The target was a bacterial DUF6883 domain-containing protein.

Target sequence: MKLPNAHLAVVEREKITGYLLNTEHLYGASKARFFSQFGFRSTDWETMVQALREHGQHYEVSRTRETFFGPRFEVDGELNTPDGRAPRVRTVWQLDHGEVAPRLITAYPYRG

Starting nanobody, numbered sequentially along its chain: QVQLQESGGGLVQAGGSLRLSCAASGINLKLYWMAWYRQTPGKQRERIAIIGYRGRTFYVDSVKGRFTISRDDAKNTMYLQMNSLIPEDTAVYYCNLIDESIDELGEFWGRGTQVTVSS

In silico complex, binder last:
């Protein structure tokens, strides 16, 4: 199956600039180091939003799990990066209860 | 250096109320979901309430309706209002930061604040 309503998938700016590219975040710093070494920059956060939305739309869901705020969907595949190396990553999406658009929760390197 | 400091605990009679605070330094709480935990001797810590940065909350059944979690990002502080306290609420209460992904919860703990509810 594909990510539900994948064409509506949302990646919030704060998820990029405050977490996935924020080397000072307690839980996100290693992810920020990973993504920045592939060319993503906070000053061009829109490029990363586009890459993550494309990743979530292109590949099939590898795992679904329920959380107390709604179901989560894991999507595995290559991420288009500014430097062209296209590492394999997992993106994690949540469909919050009462919402129709899946929202990015996190992303990290993952080979399956 | 990041520090979380719990306060507001004490001795209270059953049926009473307490308000706990979690003040942060060295970190901006608005970037995180936050939670209150409690631990009684001989048991593992239990997460009892969660608050997200857009105000979404979750409570375990044992405290739902009696406890209210809240946050004041301008004061870099989270709160737990505890009403209708019962002796089973006696515990050390801790706050902690959460990534939205529960699997990535860090093990960052302060000293906690003791709540004792007398029967």
């Amino acid at each position: 199956m594909k990510l539900p309503n994948a064409h509506l998938a949302v990646v919030e700016r704060e998820k990029i600039t405050g977490y996935l590219l924020n080397t000072e975040h307690l839980y996100g710093a290693s992810k920020a180091r990973f993504f920045s070494q592939f060319g993503f920059r906070s000053t061009d956060w829109e490029t990363m939003v586009q890459a993550l939305r494309e990743h979530g739309q292109h590949y099939e869901v590898s795992r679904t799990r329920e959380t107390f705020f709604g179901p989560r969907f894991e999507v595995d595949g290559e991420l288009n990066t500014p430097d062209g190396r296209a590492p394999r990553v997992r993106t994690v999406w949540q469909l919050d209860h009462g919402e129709v658009a899946p929202r990015l929760i996190t992303a990290y390197p993952y080979r399956g | 250096q990041v520090q979380l400091q719990e306060s507001g605990g004490g001795l209270v009679q059953a049926g009473g109320s307490l308000r706990l605070s979690c003040a942060a330094s060295g970190i901006n709480l608005k970037l995180y979901w936050m939670a209150w935990y409690r631990q009684t001797p001989g048991k593992q810590r239990e997460r009892i309430a969660i608050i997200g940065y857009r105000g979404r909350t979750f409570y375990v059944d044992s405290v739902k309706g009696r406890f209210t979690i809240s946050r004041d990002d301008a004061k870099n502080t989270m709160y737990l209002q505890m009403n209708s306290l019962i002796p089973e609420d006696t515990a050390v209460y801790y706050c902690n930061l959460i990534d939205e992904s529960i699997d990535e919860l860090g093990e960052f703990w302060g000293r906690g604040t003791q709540v004792t509810v007398s029967s």

All structures and binding effects described here came from computation rather than measurement.

## Candidate 1: W33Q and S101Y

According to the prediction, the W33Q and S101Y variant bound worse than the template, meaning the best design so far, here the starting nanobody. Binder Trp33 had rested against target Phe69, while binder Ser101 only grazed the target. The variant could not be placed reliably, so a lost hydrophobic contact and crowding by tyrosine both remained possible causes.

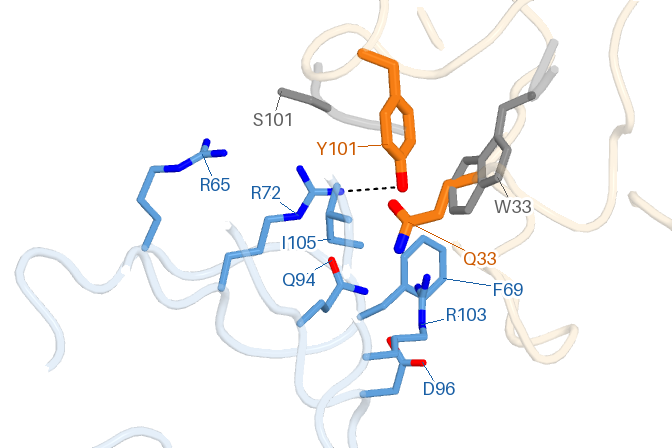
W33Q and S101Y near target Phe69, Arg72 and Ile105, with old side chains gray, new ones orange and target residues blue. Each close-up shows one of several predicted models, with close polar atoms joined by dashes; the text goes by what most predictions agree on, which may be fewer bonds.

## Candidate 2: I98F and D99I

Together, I98F and D99I pushed predicted binding downward. In the binder's CDR3 loop, Asp99 had lain against target Tyr27, which binder Ile98 only brushed. No dependable arrangement emerged for the variant, so adding hydrophobic groups near an aromatic ring had evidently not been enough.

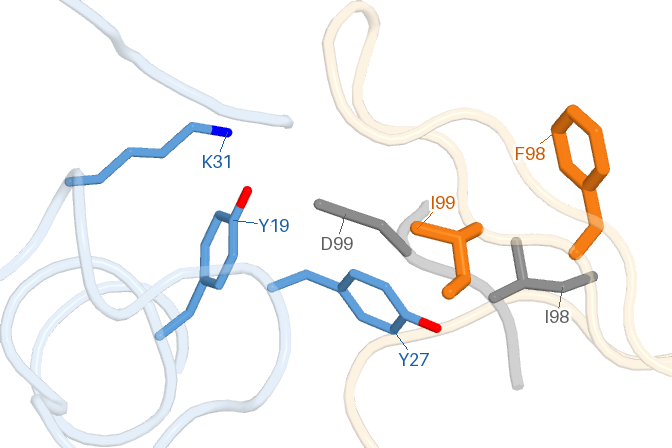
I98F and D99I beside target Tyr19, Tyr27 and Lys31.

## Candidate 3: Y32F and E100D

With Y32F and E100D in the binder, affinity was expected to fall. Binder Tyr32 had nestled against target His25, Leu26 and Tyr27, hydrogen bonding to the Leu26 backbone. Binder Glu100 had formed salt bridges with target Lys15 and Arg103. The new contacts were uncertain, but removing a hydroxyl or shortening an acid can break interactions that need precise geometry.

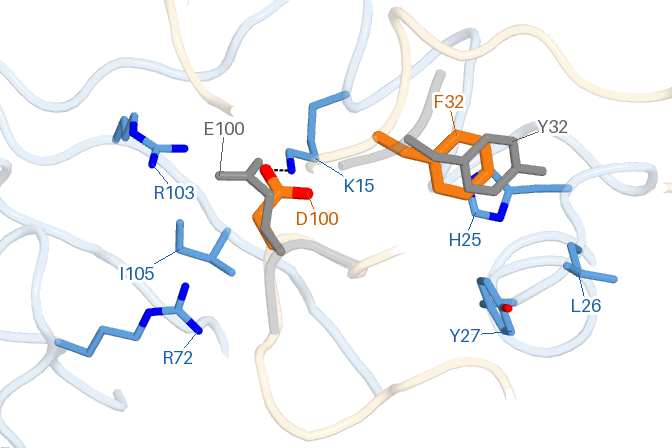
Y32F and E100D with target Lys15, His25, Leu26, Tyr27 and Arg103.

## Candidate 4: D99E and E100K

Next came D99E and E100K, and the result was modelled as a far looser binder than the template. Lysine put a positive charge where binder Glu100 had paired with target Lys15 and Arg103. Repulsion was the likeliest explanation, although no trustworthy complex confirmed it and the longer acid at binder position 99 may have contributed.

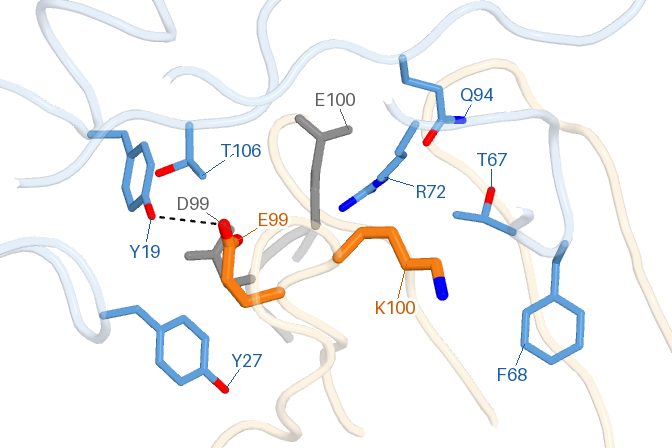
D99E and E100K with target Tyr19, Tyr27, Arg72 and Thr106.

## Candidate 5: R56F and L97I

The computation for R56F and L97I gave weaker binding. Binder Arg56 had touched target Phe69 and Asp96, and binder Leu97 had met target Tyr27. Phenylalanine removed a positive charge near an acid, and isoleucine moved a branch closer to the backbone. With the variant's position unresolved, either could have mattered.

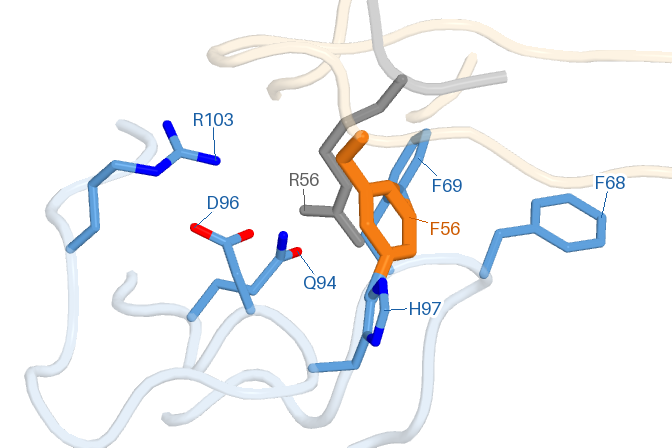
R56F near target Phe68, Phe69, Asp96 and Arg103.

## Candidate 6: Y32W and Y53I

The prediction had the Y32W and Y53I variant binding worse than the template. Binder Tyr53 had only skimmed the target, whereas binder Tyr32 fitted against the target's His25 to Tyr27 loop. That made the larger tryptophan, which lacks a hydroxyl, the more natural suspect, though no clear binding mode emerged.

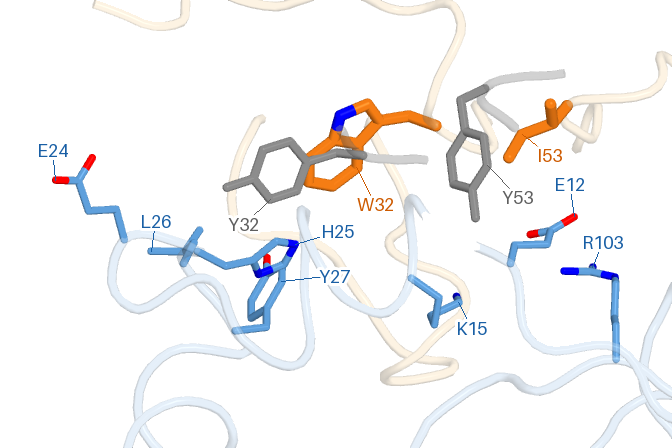
Y32W and Y53I among target Glu12, Lys15, His25, Leu26 and Tyr27.

## Candidate 7: W33L and L105A

In short, W33L and L105A moved computed binding upward. Binder Leu33 touched target Phe69 more lightly than tryptophan had, and binder position 105 made no lasting contact before or after. Elsewhere, binder Val2 reached target Leu26 and binder Ser101 reached target Thr106, while binder Asp103 lost its salt bridge to target Arg65. The smaller side chains may have let the nanobody settle differently. This candidate became the template.

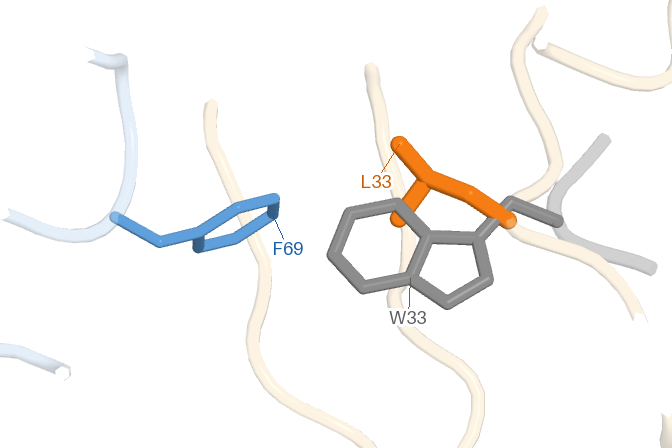
W33L beside target Phe69.

## Candidate 8: R56P and S101R

Once the binder carried R56P and S101R, its predicted affinity fell sharply. In the template, binder Arg56 had hydrogen bonded to the backbone of target His97 and paired with target Glu99, and binder Ser101 sat against target Thr106. Proline cannot supply those arginine interactions, and a long cation near target Arg72 may have fitted poorly. The variant found no convincing placement.

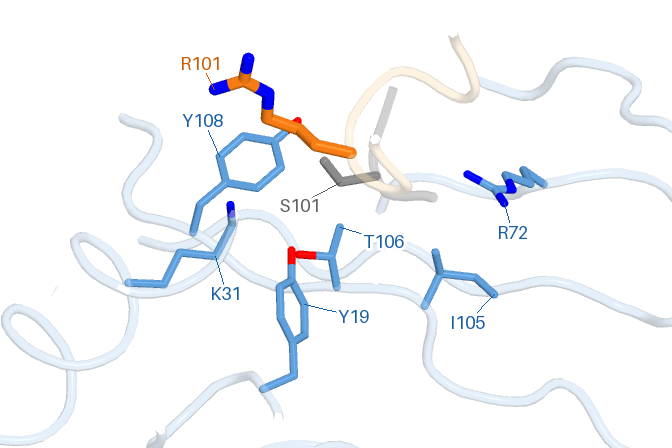
S101R near target Lys31, Arg72, Thr106 and Tyr108.

## Candidate 9: L31N and L97E

The edits under evaluation were L31N and L97E, and they gave a tighter predicted binder than the template. Binder Leu31 had leaned on target His25; asparagine instead met target Gly18 and made a backbone hydrogen bond to His25. Binder Glu97 touched target Leu26 and hydrogen bonded to target Tyr27, where leucine had offered packing and a backbone bond.

Binder Arg54 also gained a salt bridge to target Glu14, although some packing on target Phe68 disappeared. Polar side chains may have suited this loop better, but neither edit was tested alone. Both were carried forward.

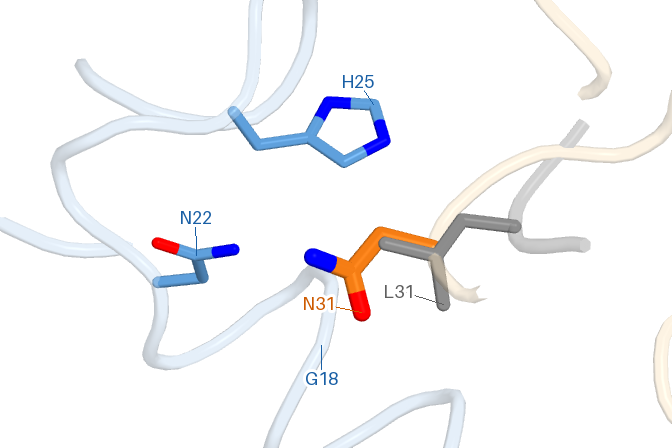
L31N beside target Gly18, Asn22 and His25.

## Candidate 10: Y53D and S101A

For Y53D and S101A, the computed result was tighter binding. Binder Ala101 kept serine's contact with target Thr106 and added a backbone hydrogen bond to target Arg72. Binder Asp53 gave up tyrosine's packing on target Glu12 and Glu14 and sat near the like charge of Glu12, normally a penalty. However, neighbouring binder Arg54 gained a salt bridge to that glutamate, which may have compensated. Both edits joined the template.

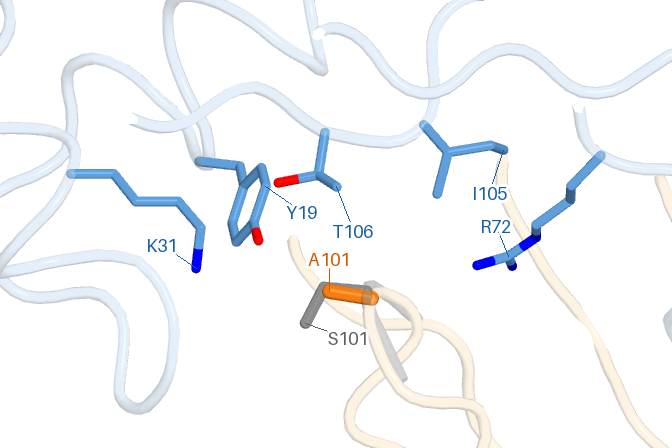
S101A near target Arg72, Ile105 and Thr106.

## Candidate 11: N31H and A101W

According to the prediction, the N31H and A101W variant bound far worse than the template. Binder His31 added a hydrogen bond to target Glu14, and binder Trp101 added packing on target Val92 and Tyr108. Yet salt bridges from binder Arg54 to target Glu14 and binder Arg56 to target Glu12 vanished. The extra bulk may have shifted the binder, buying local contacts at a greater cost elsewhere.

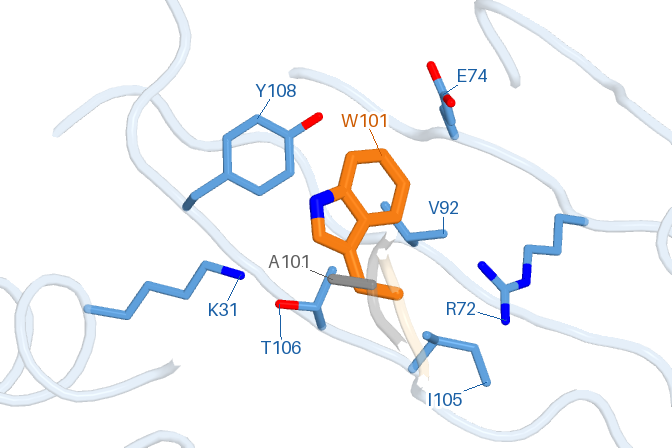
A101W among target Arg72, Val92, Thr106 and Tyr108.

## Candidate 12: N31P and Y32D

N31P and Y32D drove modelled binding steeply downward. Binder Asn31 and Tyr32 had held the target loop around His25 through packing and hydrogen bonds. Proline restricts the backbone and aspartate offers no aromatic surface, so that grip probably failed, although the new contacts could not be established.

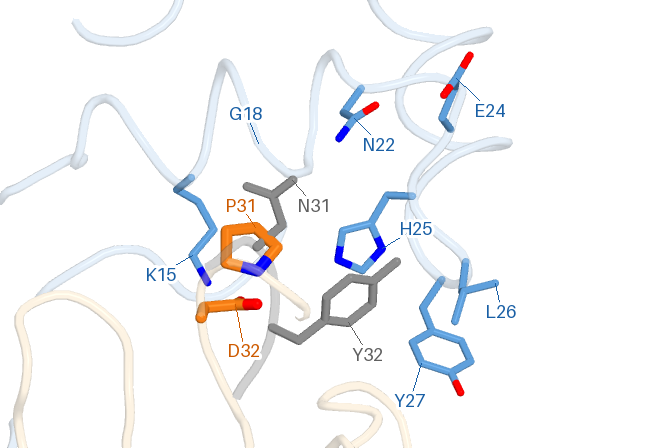
N31P and Y32D laid onto the template's pose, near target Gly18, His25, Leu26 and Tyr27.

## Candidate 13: A101Y and F108M

With A101Y and F108M in place, affinity was predicted to drop greatly. Binder Tyr101 reached target Val92 and hydrogen bonded to target Tyr108. Meanwhile, binder Met108 lost phenylalanine's contact with target Leu26, and binder Glu107 lost its backbone hydrogen bond to target Tyr27. Again, a large residue at binder position 101 came with losses elsewhere, though methionine could also have been responsible.

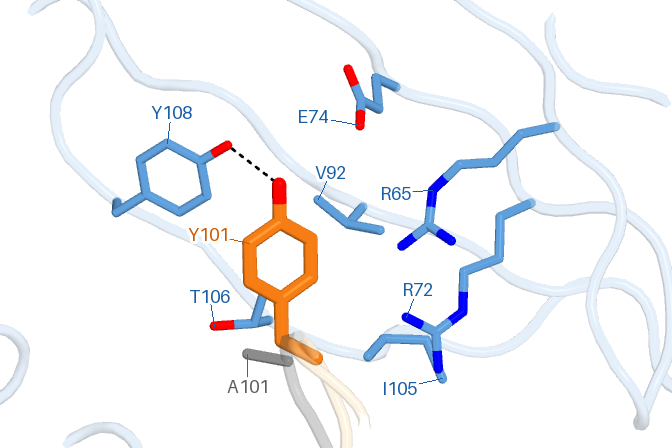
A101Y with target Arg72, Val92, Thr106 and Tyr108.

## Candidate 14: F58W and D99T

This candidate carried F58W and D99T and was computed to be a much looser binder than the template. Binder Trp58 still lay against target Phe68 and Phe69, and binder Thr99 still met target Tyr27. The backbone hydrogen bond from binder Ala101 to target Arg72 was lost, but the contacts did not fully explain so large a decline.

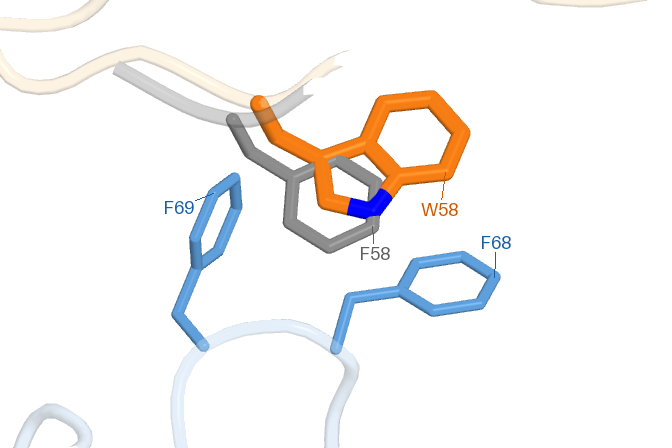
F58W beside target Phe68 and Phe69.

## Candidate 15: T57A and I102L

The calculation for T57A and I102L returned weaker binding. Neither binder position held a steady target contact before or after. Nevertheless, binder Arg54 lost its pairing with target Glu14, and binder Arg56 lost its contacts with target Glu12 and Arg103. This suggested an indirect effect, perhaps on the shape of the CDR2 loop carrying those arginines.

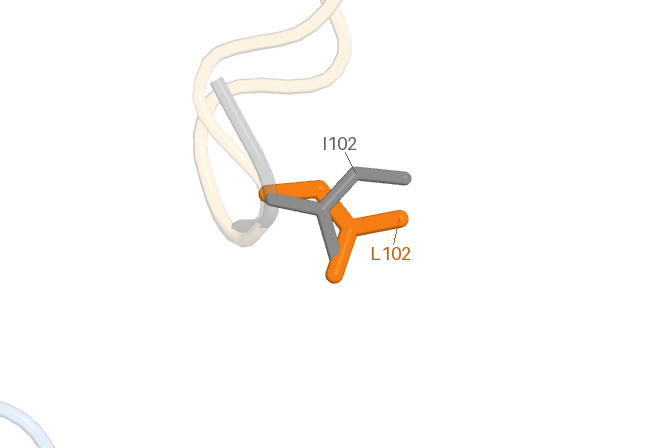
I102L, with no target residue close enough to be drawn.

## Candidate 16: Y32P and D103A

The Y32P and D103A variant was predicted to bind much worse than the template. Binder Asp103 had made only glancing contact with target Thr67 and Phe68, so losing the ring and hydrogen bond of binder Tyr32 seemed the likelier cause. The modelled complex was too uncertain to settle this.

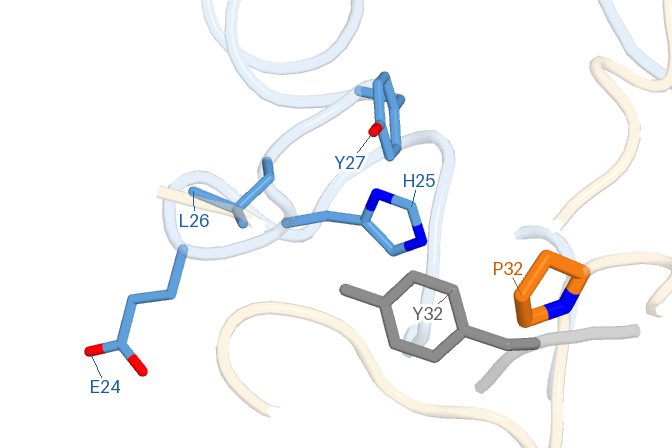
Y32P near target Glu24, His25, Leu26 and Tyr27.

## Candidate 17: Y32W and R56W

Y32W and R56W together sent predicted binding far downward. Tryptophan replaced both binder Tyr32, which had bonded to the target Leu26 backbone, and binder Arg56, which had paired with target Glu12. No reliable orientation was found, but larger rings probably could not stand in for the hydroxyl and the charge.

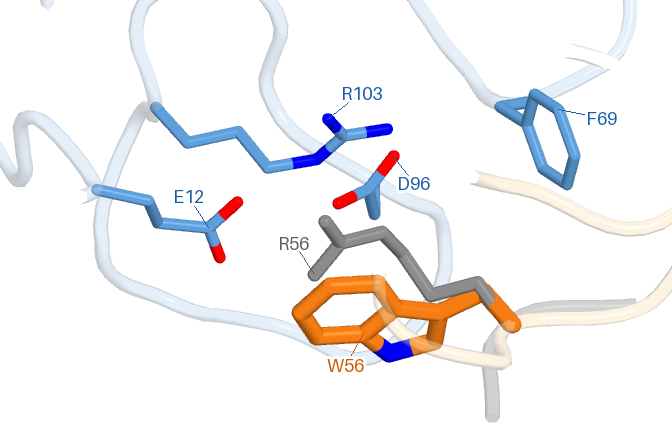
R56W laid onto the template's pose, near target Glu12, Phe69, Asp96 and Arg103.

## Candidate 18: R56P and F58Q

When the binder carried R56P and F58Q, its expected affinity fell steeply. Binder Pro56 merely brushed target Phe69, giving up arginine's salt bridge to target Glu12, and binder Arg54 lost its bridge to target Glu14. Binder Gln58 still touched target Phe68 and Phe69, though a polar amide probably suited those rings less well than phenylalanine had.

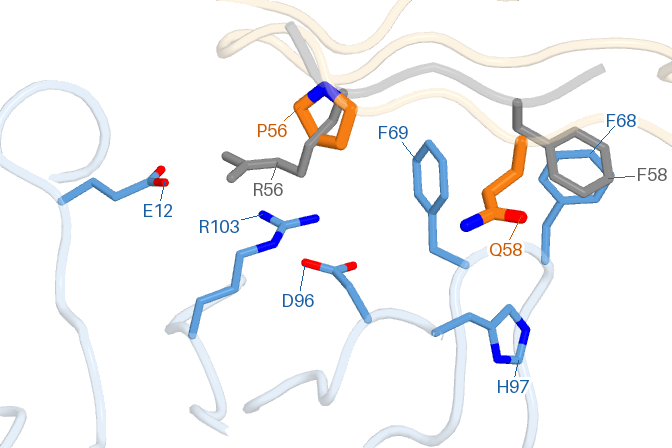
R56P and F58Q with target Glu12, Phe68, Phe69 and Arg103.

## The resulting design

Candidate 10 was the best overall, with far better predicted binding than the starting nanobody. It carried L31N, W33L, Y53D, L97E, S101A and L105A, and its interface was modelled with confidence.

Final sequence: QVQLQESGGGLVQAGGSLRLSCAASGINLKNYLMAWYRQTPGKQRERIAIIGDRGRTFYVDSVKGRFTISRDDAKNTMYLQMNSLIPEDTAVYYCNEIDEAIDEAGEFWGRGTQVTVSS

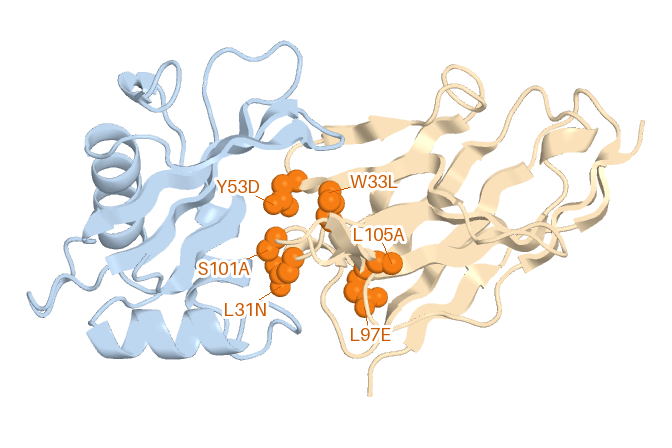
The whole final complex, with the target pale blue, the binder pale orange and side chains that differ from the start as orange spheres.

Because edits came in pairs, preferences at single positions remained inferences. Around the target's His25 to Tyr27 loop, the predictions favored binder Tyr32 for its ring and hydroxyl, polar Asn31 and Glu97, and retained Asp99 and Phe108. Against target Phe68 and Phe69, they favored a hydrophobic patch of binder Leu33, Ile50 and Phe58. They also favored complementary charges, with binder Glu100 facing target Lys15 and Arg103, and binder Arg54 and Arg56 facing the target's acidic Glu12 and Glu14 patch. At binder position 101, they favored a small alanine against target Thr106.

The changes to avoid in the binder, by these predictions, were replacing Tyr32, Arg56, Phe58 or Asp99, shortening Glu100 or reversing its charge, and putting a bulky side chain at position 101, even one that made new contacts.